Biochemist: The target is an SRPBCC family protein from unclassified Gemmatimonadota, possibly one domain of it: MDGGEPGDPRLTARRRRATLPPPMRPVSHTVIHPVAAPIERVFAVLTDPARIAQWLPGCGGVESPVPLRKGVRFKARFGNRETEFEVVDFAPPTAFGLVERGERNGWKTLFRLDETAGSTAVTVRDVWAPRSVLAWLRGRLREKRQVESQLEAILANVRKLLAP

The starting nanobody is: QVQLVESGGGLVQPGGSLRLSCAASGFTLSRYTMSWVRQAPGEGFEWVSSITPTGTTYDGDSAKGRFTTSRDDAKNTLYLQMSNLQPEDTGVYYCATRASAWFDSESDSWGQGTQVTVSS

This is the structural model for those sequences.
């Protein structure tokens, strides 16, 4: 869902040609929802380490020694498990991306923010690049519903944090 | 039909200046956050700067103090004024409504960009 108006450049933008990947294309899932807040406020909530546990499902706390910028690594706690993330995309006020390190090494969560009619259209996308055909098949079959549910929860939490 | 056309690149010596232009057609660019991104040979895209509809600008670390982003609404044109250019600024510069090609490279549709080469 593009969410834009006729003549919106984000609706009509097309396509660089994909290079041929080695064994397979990344698995991705995408959710888009409007958030009733200006783009800068949405970006600030997403990128504030003190606020990440409030929107990231299952996260009990975040430790970051510095403000987030591209390349910064920070730790997040999920129950008794600790996960390290790295900021891989950071372009205020429109883009913020994380890669998960550890057991699911290479799993990315990518945010894109676009202005729309006094609100912000927030796109969140999980991307995973499997290393084998078997991993690719398991990623597409087992995780679709779970990943989509998690992305919906992220956006629902963000909307609650920015509700008037 | 939406188009973004970058121009104004060229060869300059270290310490030199260039002004890049991005002419937009098919939409009103001042209604969207617009960005400059660049790509050095063999590298990924680097976000350079953004300008919001209200005119607020955001600069990346490599651009701070040296580059100024502006727009001329009457001409529907975005500008990047670059000063004190150094060899590491060499690359192809693109304007976009997408701040980072990283996010959705399969749906990115940028113009050809404009080449900036900083060399003695």

How does it sit?

Structural biologist: All structures and binding effects here are predicted by a model, not measured in a laboratory. Numbering runs sequentially along each chain, without an antibody scheme. The binder's CDR3 lays W102 and F103 across the target's strands around L110. CDR2 and framework W47 cover the target's turn around P92 and P93, while CDR1 reaches both E115 and the N-terminal loop around P9.

Biochemist: What does A99T do in CDR3?

Structural biologist: The modelled interface deteriorates. Alanine only grazes the target's A91 and T94, and with threonine the binder has no reliable placement. There may be too little room for a branched side chain.

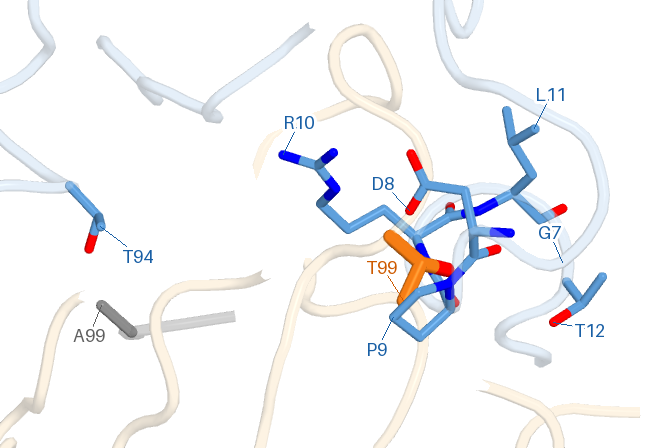
A99T overlaid on the earlier pose near target P9, R10 and T94, with the old side chain gray, the new one orange and target residues blue. Here and below, any dashes link polar atoms that lie close in one sampled model; some don't hold up in repeat predictions, and the text doesn't count them.

Biochemist: And R98G with S105G, both in CDR3?

Structural biologist: That mutant comes out behind in the prediction. R98 rests against the target's R112 despite their shared charge, while S105 has no regular partner. Two glycines may loosen the loop, but the new pose is uncertain and neither edit can be blamed alone.

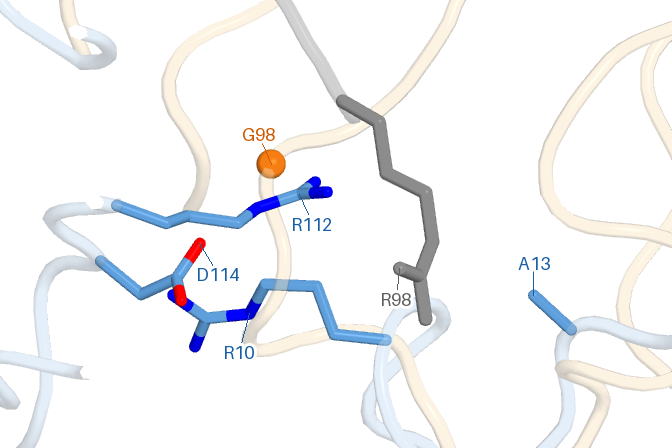
R98G overlaid on the earlier pose near target R10, R112 and D114.

Biochemist: What about G26F in CDR1?

Structural biologist: It falls behind in the prediction. Glycine merely brushes the target's G7, and the mutant cannot be placed with confidence, so the contacts don't explain the loss.

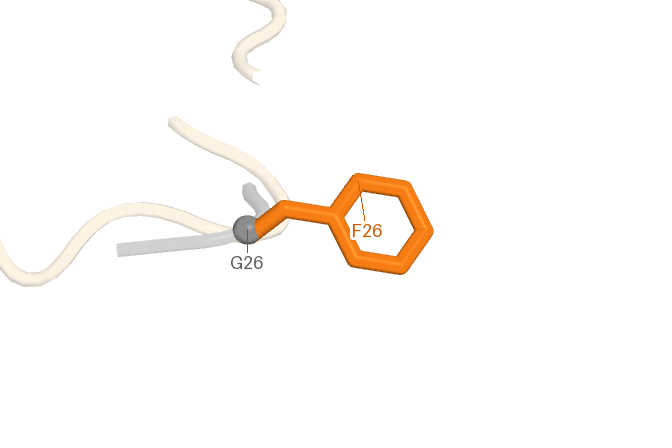
G26F overlaid on the earlier pose, with no target residue close enough to draw.

Biochemist: Suppose CDR3 takes A99L and F103L.

Structural biologist: The modelled interface deteriorates, leaving no dependable pose. F103 lies against the target's L110, F111, R112, T123 and R125. Leucine may cover that patch less well than a flat ring, or crowd position 99, as threonine might.

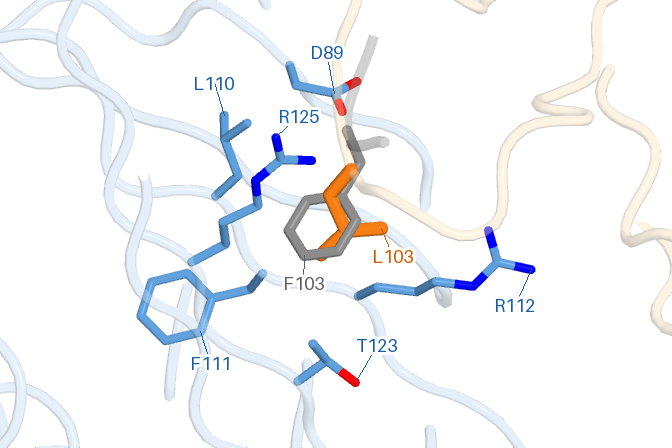
F103L beside target L110, F111, R112, T123 and R125.

Biochemist: How does Y58R fare in CDR2?

Structural biologist: It comes out behind in the prediction. Tyrosine leans on the target's P92 and P93, whereas the arginine mutant finds no convincing position. Proline rings pair well with aromatic faces, which a flexible, charged side chain probably replaces poorly.

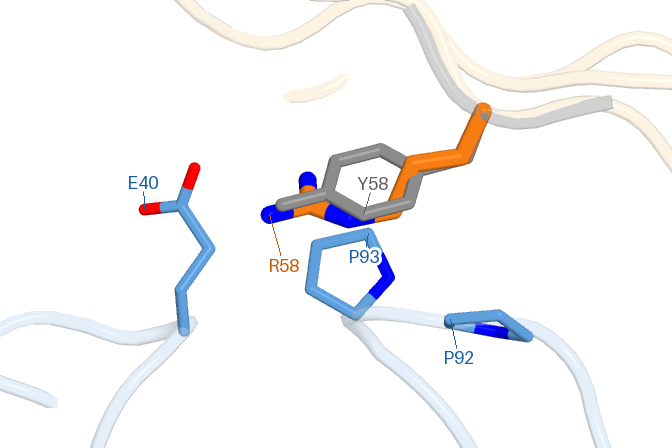
Y58R overlaid on the earlier pose near target E40, P92 and P93.

Biochemist: And T33F in CDR1 with E106G in CDR3?

Structural biologist: Together they make the modelled interface deteriorate, and the docking becomes uncertain. T33 touches the target's T94 and hydrogen-bonds to E115; E106 only skims R15 and R16. Trading threonine's hydroxyl for a bulky ring is a plausible cause, though that edit isn't isolated.

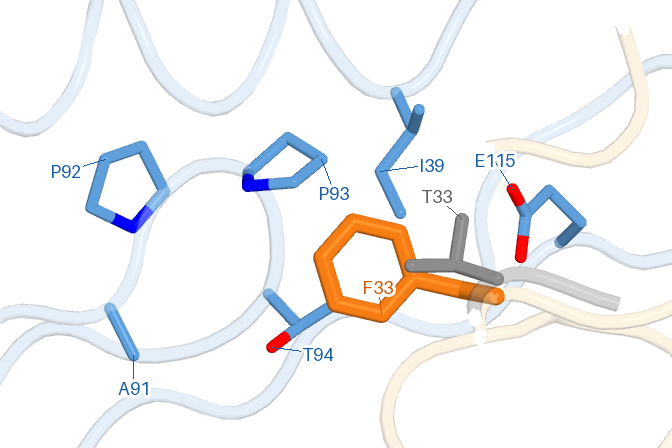
T33F overlaid on the earlier pose near target T94 and E115.

Biochemist: What about Y32F in CDR1 with W102Y in CDR3?

Structural biologist: The modelled interface improves, and this mutant replaces the starting design as the incumbent. Y102 keeps tryptophan's contacts with the target's D89, K108 and L110 and adds V88. Position 32 leaves the target's D8, P9 and R10 and just grazes E115. As the binder shifts, its V2 and F27 lose P9, and its R31 loses a salt bridge to E5. A better fit on the strands may outweigh those losses, but the credit belongs to the pair.

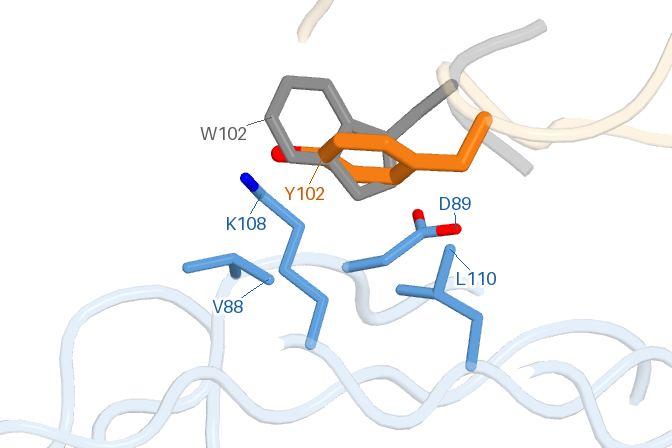
W102Y beside target V88, D89, K108 and L110.

Biochemist: What does T52L in CDR2 do to that incumbent?

Structural biologist: The modelled interface deteriorates sharply. Threonine sits against the target's P93, and with leucine no trustworthy pose emerges. The site may need something small and polar.

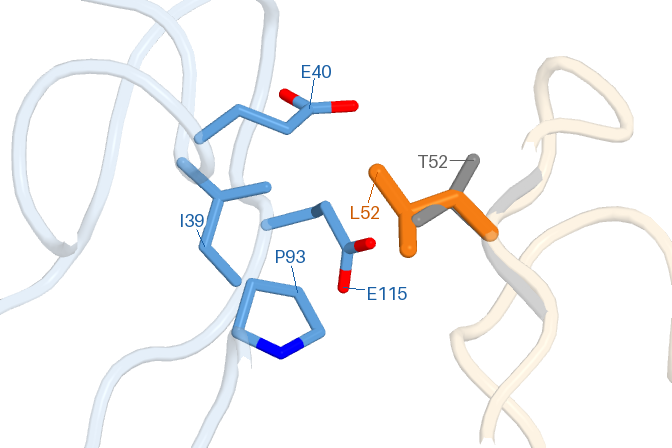
T52L overlaid on the earlier pose near target I39, E40 and P93.

Biochemist: And Y58I in CDR2 with S107G in CDR3?

Structural biologist: That pair lands far behind in the prediction, its placement unresolved. In the incumbent, Y58 covers the target's E40, P92 and P93, while S107 has no lasting contact. Losing the ring could matter, as could a more flexible CDR3.

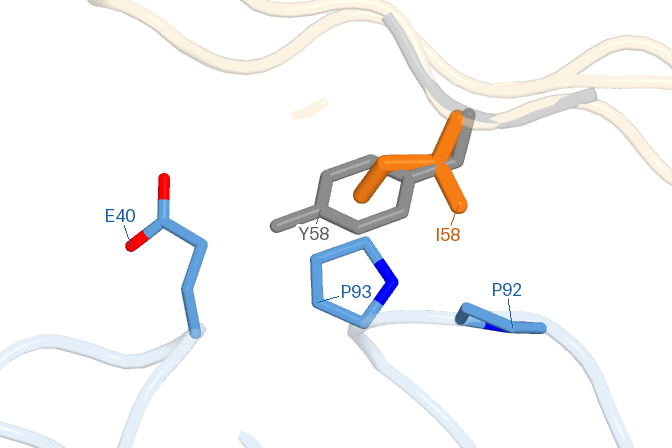
Y58I overlaid on the earlier pose near target E40, P92 and P93.

Biochemist: How about T97P, at the base of CDR3?

Structural biologist: It comes out ahead in the prediction and is carried forward. The incumbent's threonine has no consistent partner, but proline nestles against the target's P9 and R10. The pose shifts, returning the binder's V2 and F27 to P9, with V2 also meeting G7. Proline's restricted backbone may hold CDR3 in a shape that suits this target loop.

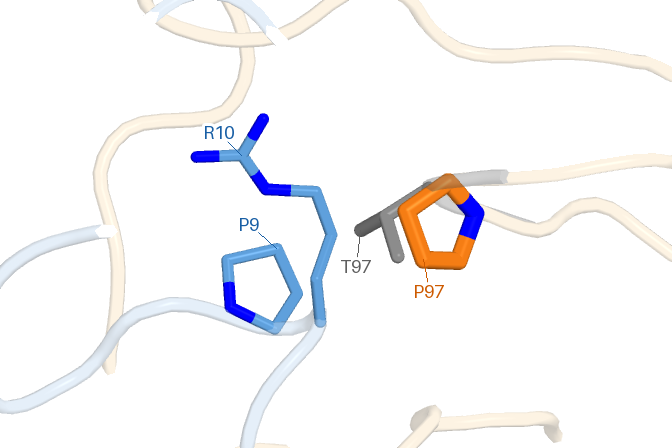
T97P near target P9 and R10, with the old binder overlaid on the new pose.

Biochemist: Suppose CDR3 then takes P97Y and Y102I.

Structural biologist: The modelled interface deteriorates badly. Y97 loses proline's hold on the target's P9 and R10, and I102 keeps V88, D89 and L110 but misses K108. The binder moves, and its V2 and F27 leave the N-terminal loop. Tyrosine may be too large at one site, or isoleucine too short at the other.

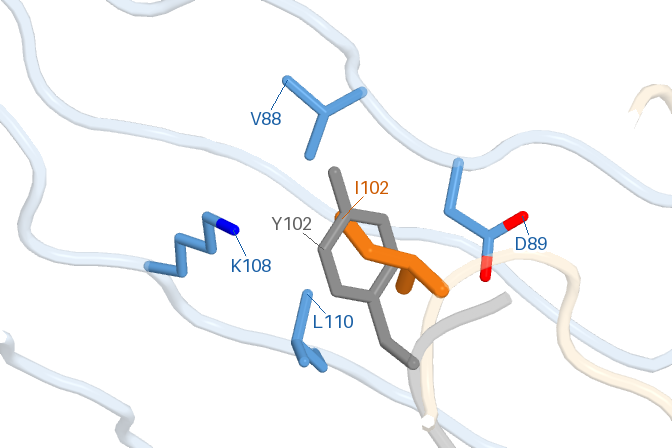
Y102I beside target V88, D89, K108 and L110.

Biochemist: What happens with F27K in CDR1?

Structural biologist: It ends up behind in the prediction. Phenylalanine rests on the target's P9, while lysine finds no stable partner. In the shifted pose, the binder's V2 loses G7 and P9, and its R31 loses the E5 salt bridge that the incumbent has recovered. The ring probably helps secure this loop.

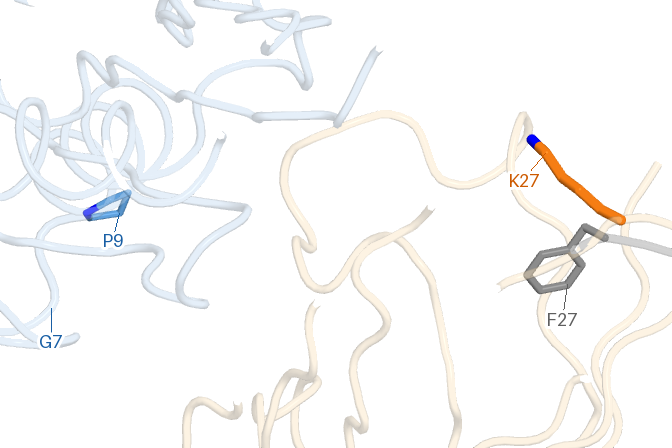
F27K near target G7 and P9.

Biochemist: And R98W in CDR3?

Structural biologist: That comes out far behind in the prediction. Although close to like charges, the incumbent's arginine lies along the target's R10 and R112 and forms a salt bridge with D114. Tryptophan yields no credible pose, perhaps because it adds bulk and cannot make that bridge.

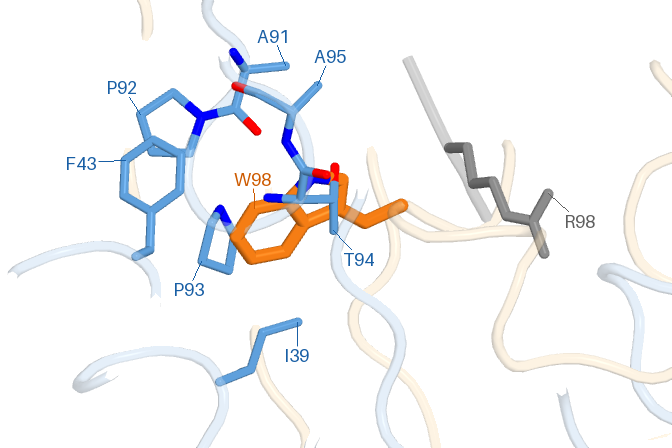
R98W overlaid on the earlier pose near target I39, F43 and A91 through A95.

Biochemist: What about P53S in CDR2?

Structural biologist: The modelled interface improves greatly, making this mutant the incumbent. Proline simply rests against the target's E115, whereas serine hydrogen-bonds to it through both backbone and side chain. Serine offers an amide hydrogen and a hydroxyl that proline lacks, which likely suits the carboxylate. The binder's T52 also gains contact with I39, and its T56 hydrogen-bonds to E40. Meanwhile, its E106 and S107 give up contacts with the target's R14, R10 and L11.

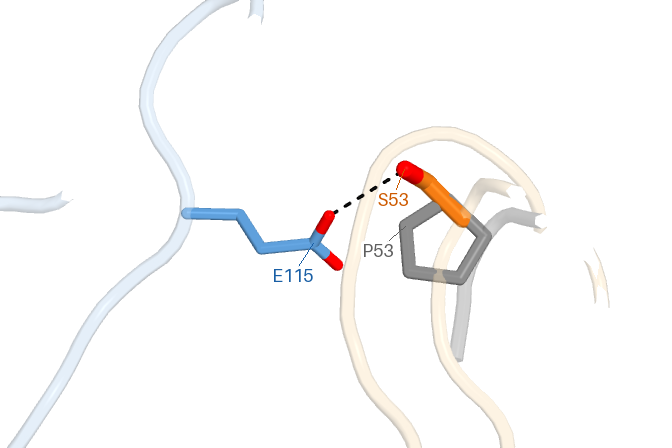
P53S beside target E115.

Biochemist: How does D108H fare in CDR3?

Structural biologist: It drops far behind in the prediction, without a settled pose. Aspartate only brushes the target's P9, R10 and A13, so direct contacts don't explain a loss this large.

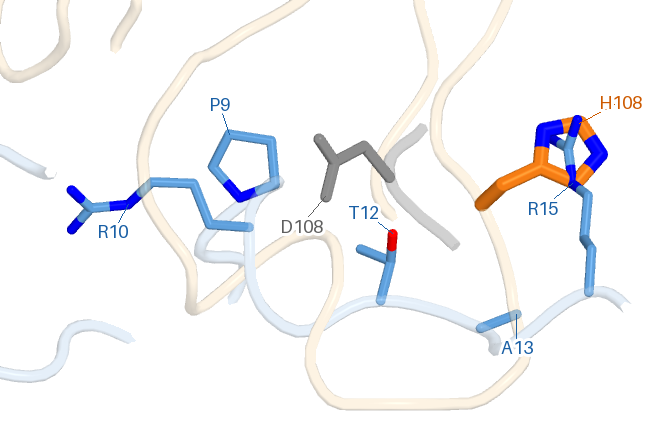
D108H overlaid on the earlier pose near target P9, R10 and A13.

Biochemist: And Y58M in CDR2?

Structural biologist: The modelled interface deteriorates. Methionine keeps tyrosine's contacts with the target's P92 and P93 and adds E40, but the binder's T52 loses P93. As with arginine and isoleucine here, the result is consistent with a preference for a ring against those prolines.

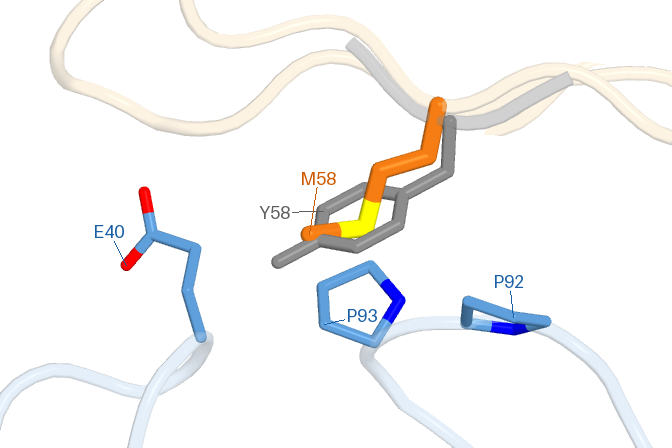
Y58M beside target E40, P92 and P93.

Biochemist: What about R98G with F103P in CDR3?

Structural biologist: The prediction puts that mutant far behind and cannot place it reliably. Glycine removes the side chain that bridges to the target's D114 and hydrogen-bonds to the R10 backbone. Proline removes the aromatic ring covering the patch around L110 and R125, and may bend CDR3. Either edit could be responsible.

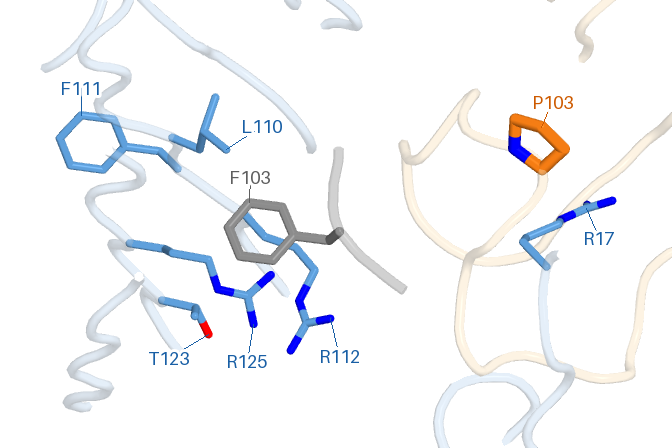
F103P overlaid on the earlier pose near target L110, F111, R112, T123 and R125.

Biochemist: Which design is best overall?

Structural biologist: The one carrying Y32F, P53S, T97P and W102Y. It comes out far ahead of the start in the prediction, with a confidently modelled interface: QVQLVESGGGLVQPGGSLRLSCAASGFTLSRFTMSWVRQAPGEGFEWVSSITSTGTTYDGDSAKGRFTTSRDDAKNTLYLQMSNLQPEDTGVYYCAPRASAYFDSESDSWGQGTQVTVSS

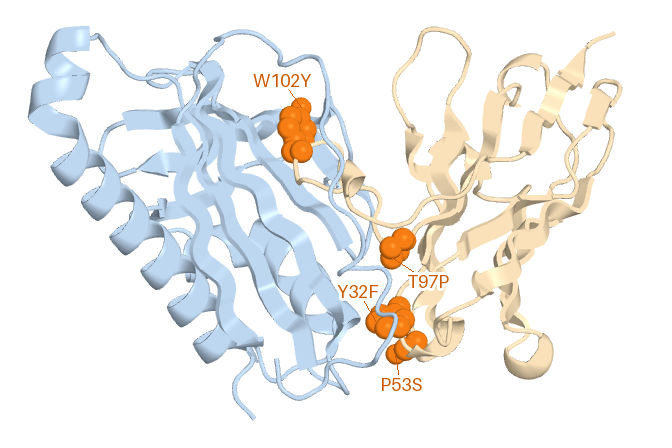
The whole final complex, with the target pale blue, the binder pale orange and the side chains that differ from the start as orange spheres.

Biochemist: So what does this target want from a binder?

Structural biologist: The predictions favor aromatic side chains on its strands, here the binder's Y102 and F103, and another at Y58 against its P92 and P93. The target's acidic E115 and E40 suit small hydrogen-bond donors: the binder's T33 and S53 for the former, and T52, T54 and T56 for the latter. Its loop around P9 suits nonpolar packing from the binder's V2, F27, F32 and P97, while its D114 pairs with the binder's R98.

They disfavor extra bulk at binder positions 26, 52 and 99, a positive charge in place of the rings at 27 or 58, and the replacements tried for R98 and D108. Added CDR3 glycines, large rings at 33 or 97, and nonaromatic residues at 102 or 103 also look unfavorable, though that evidence comes only from paired edits.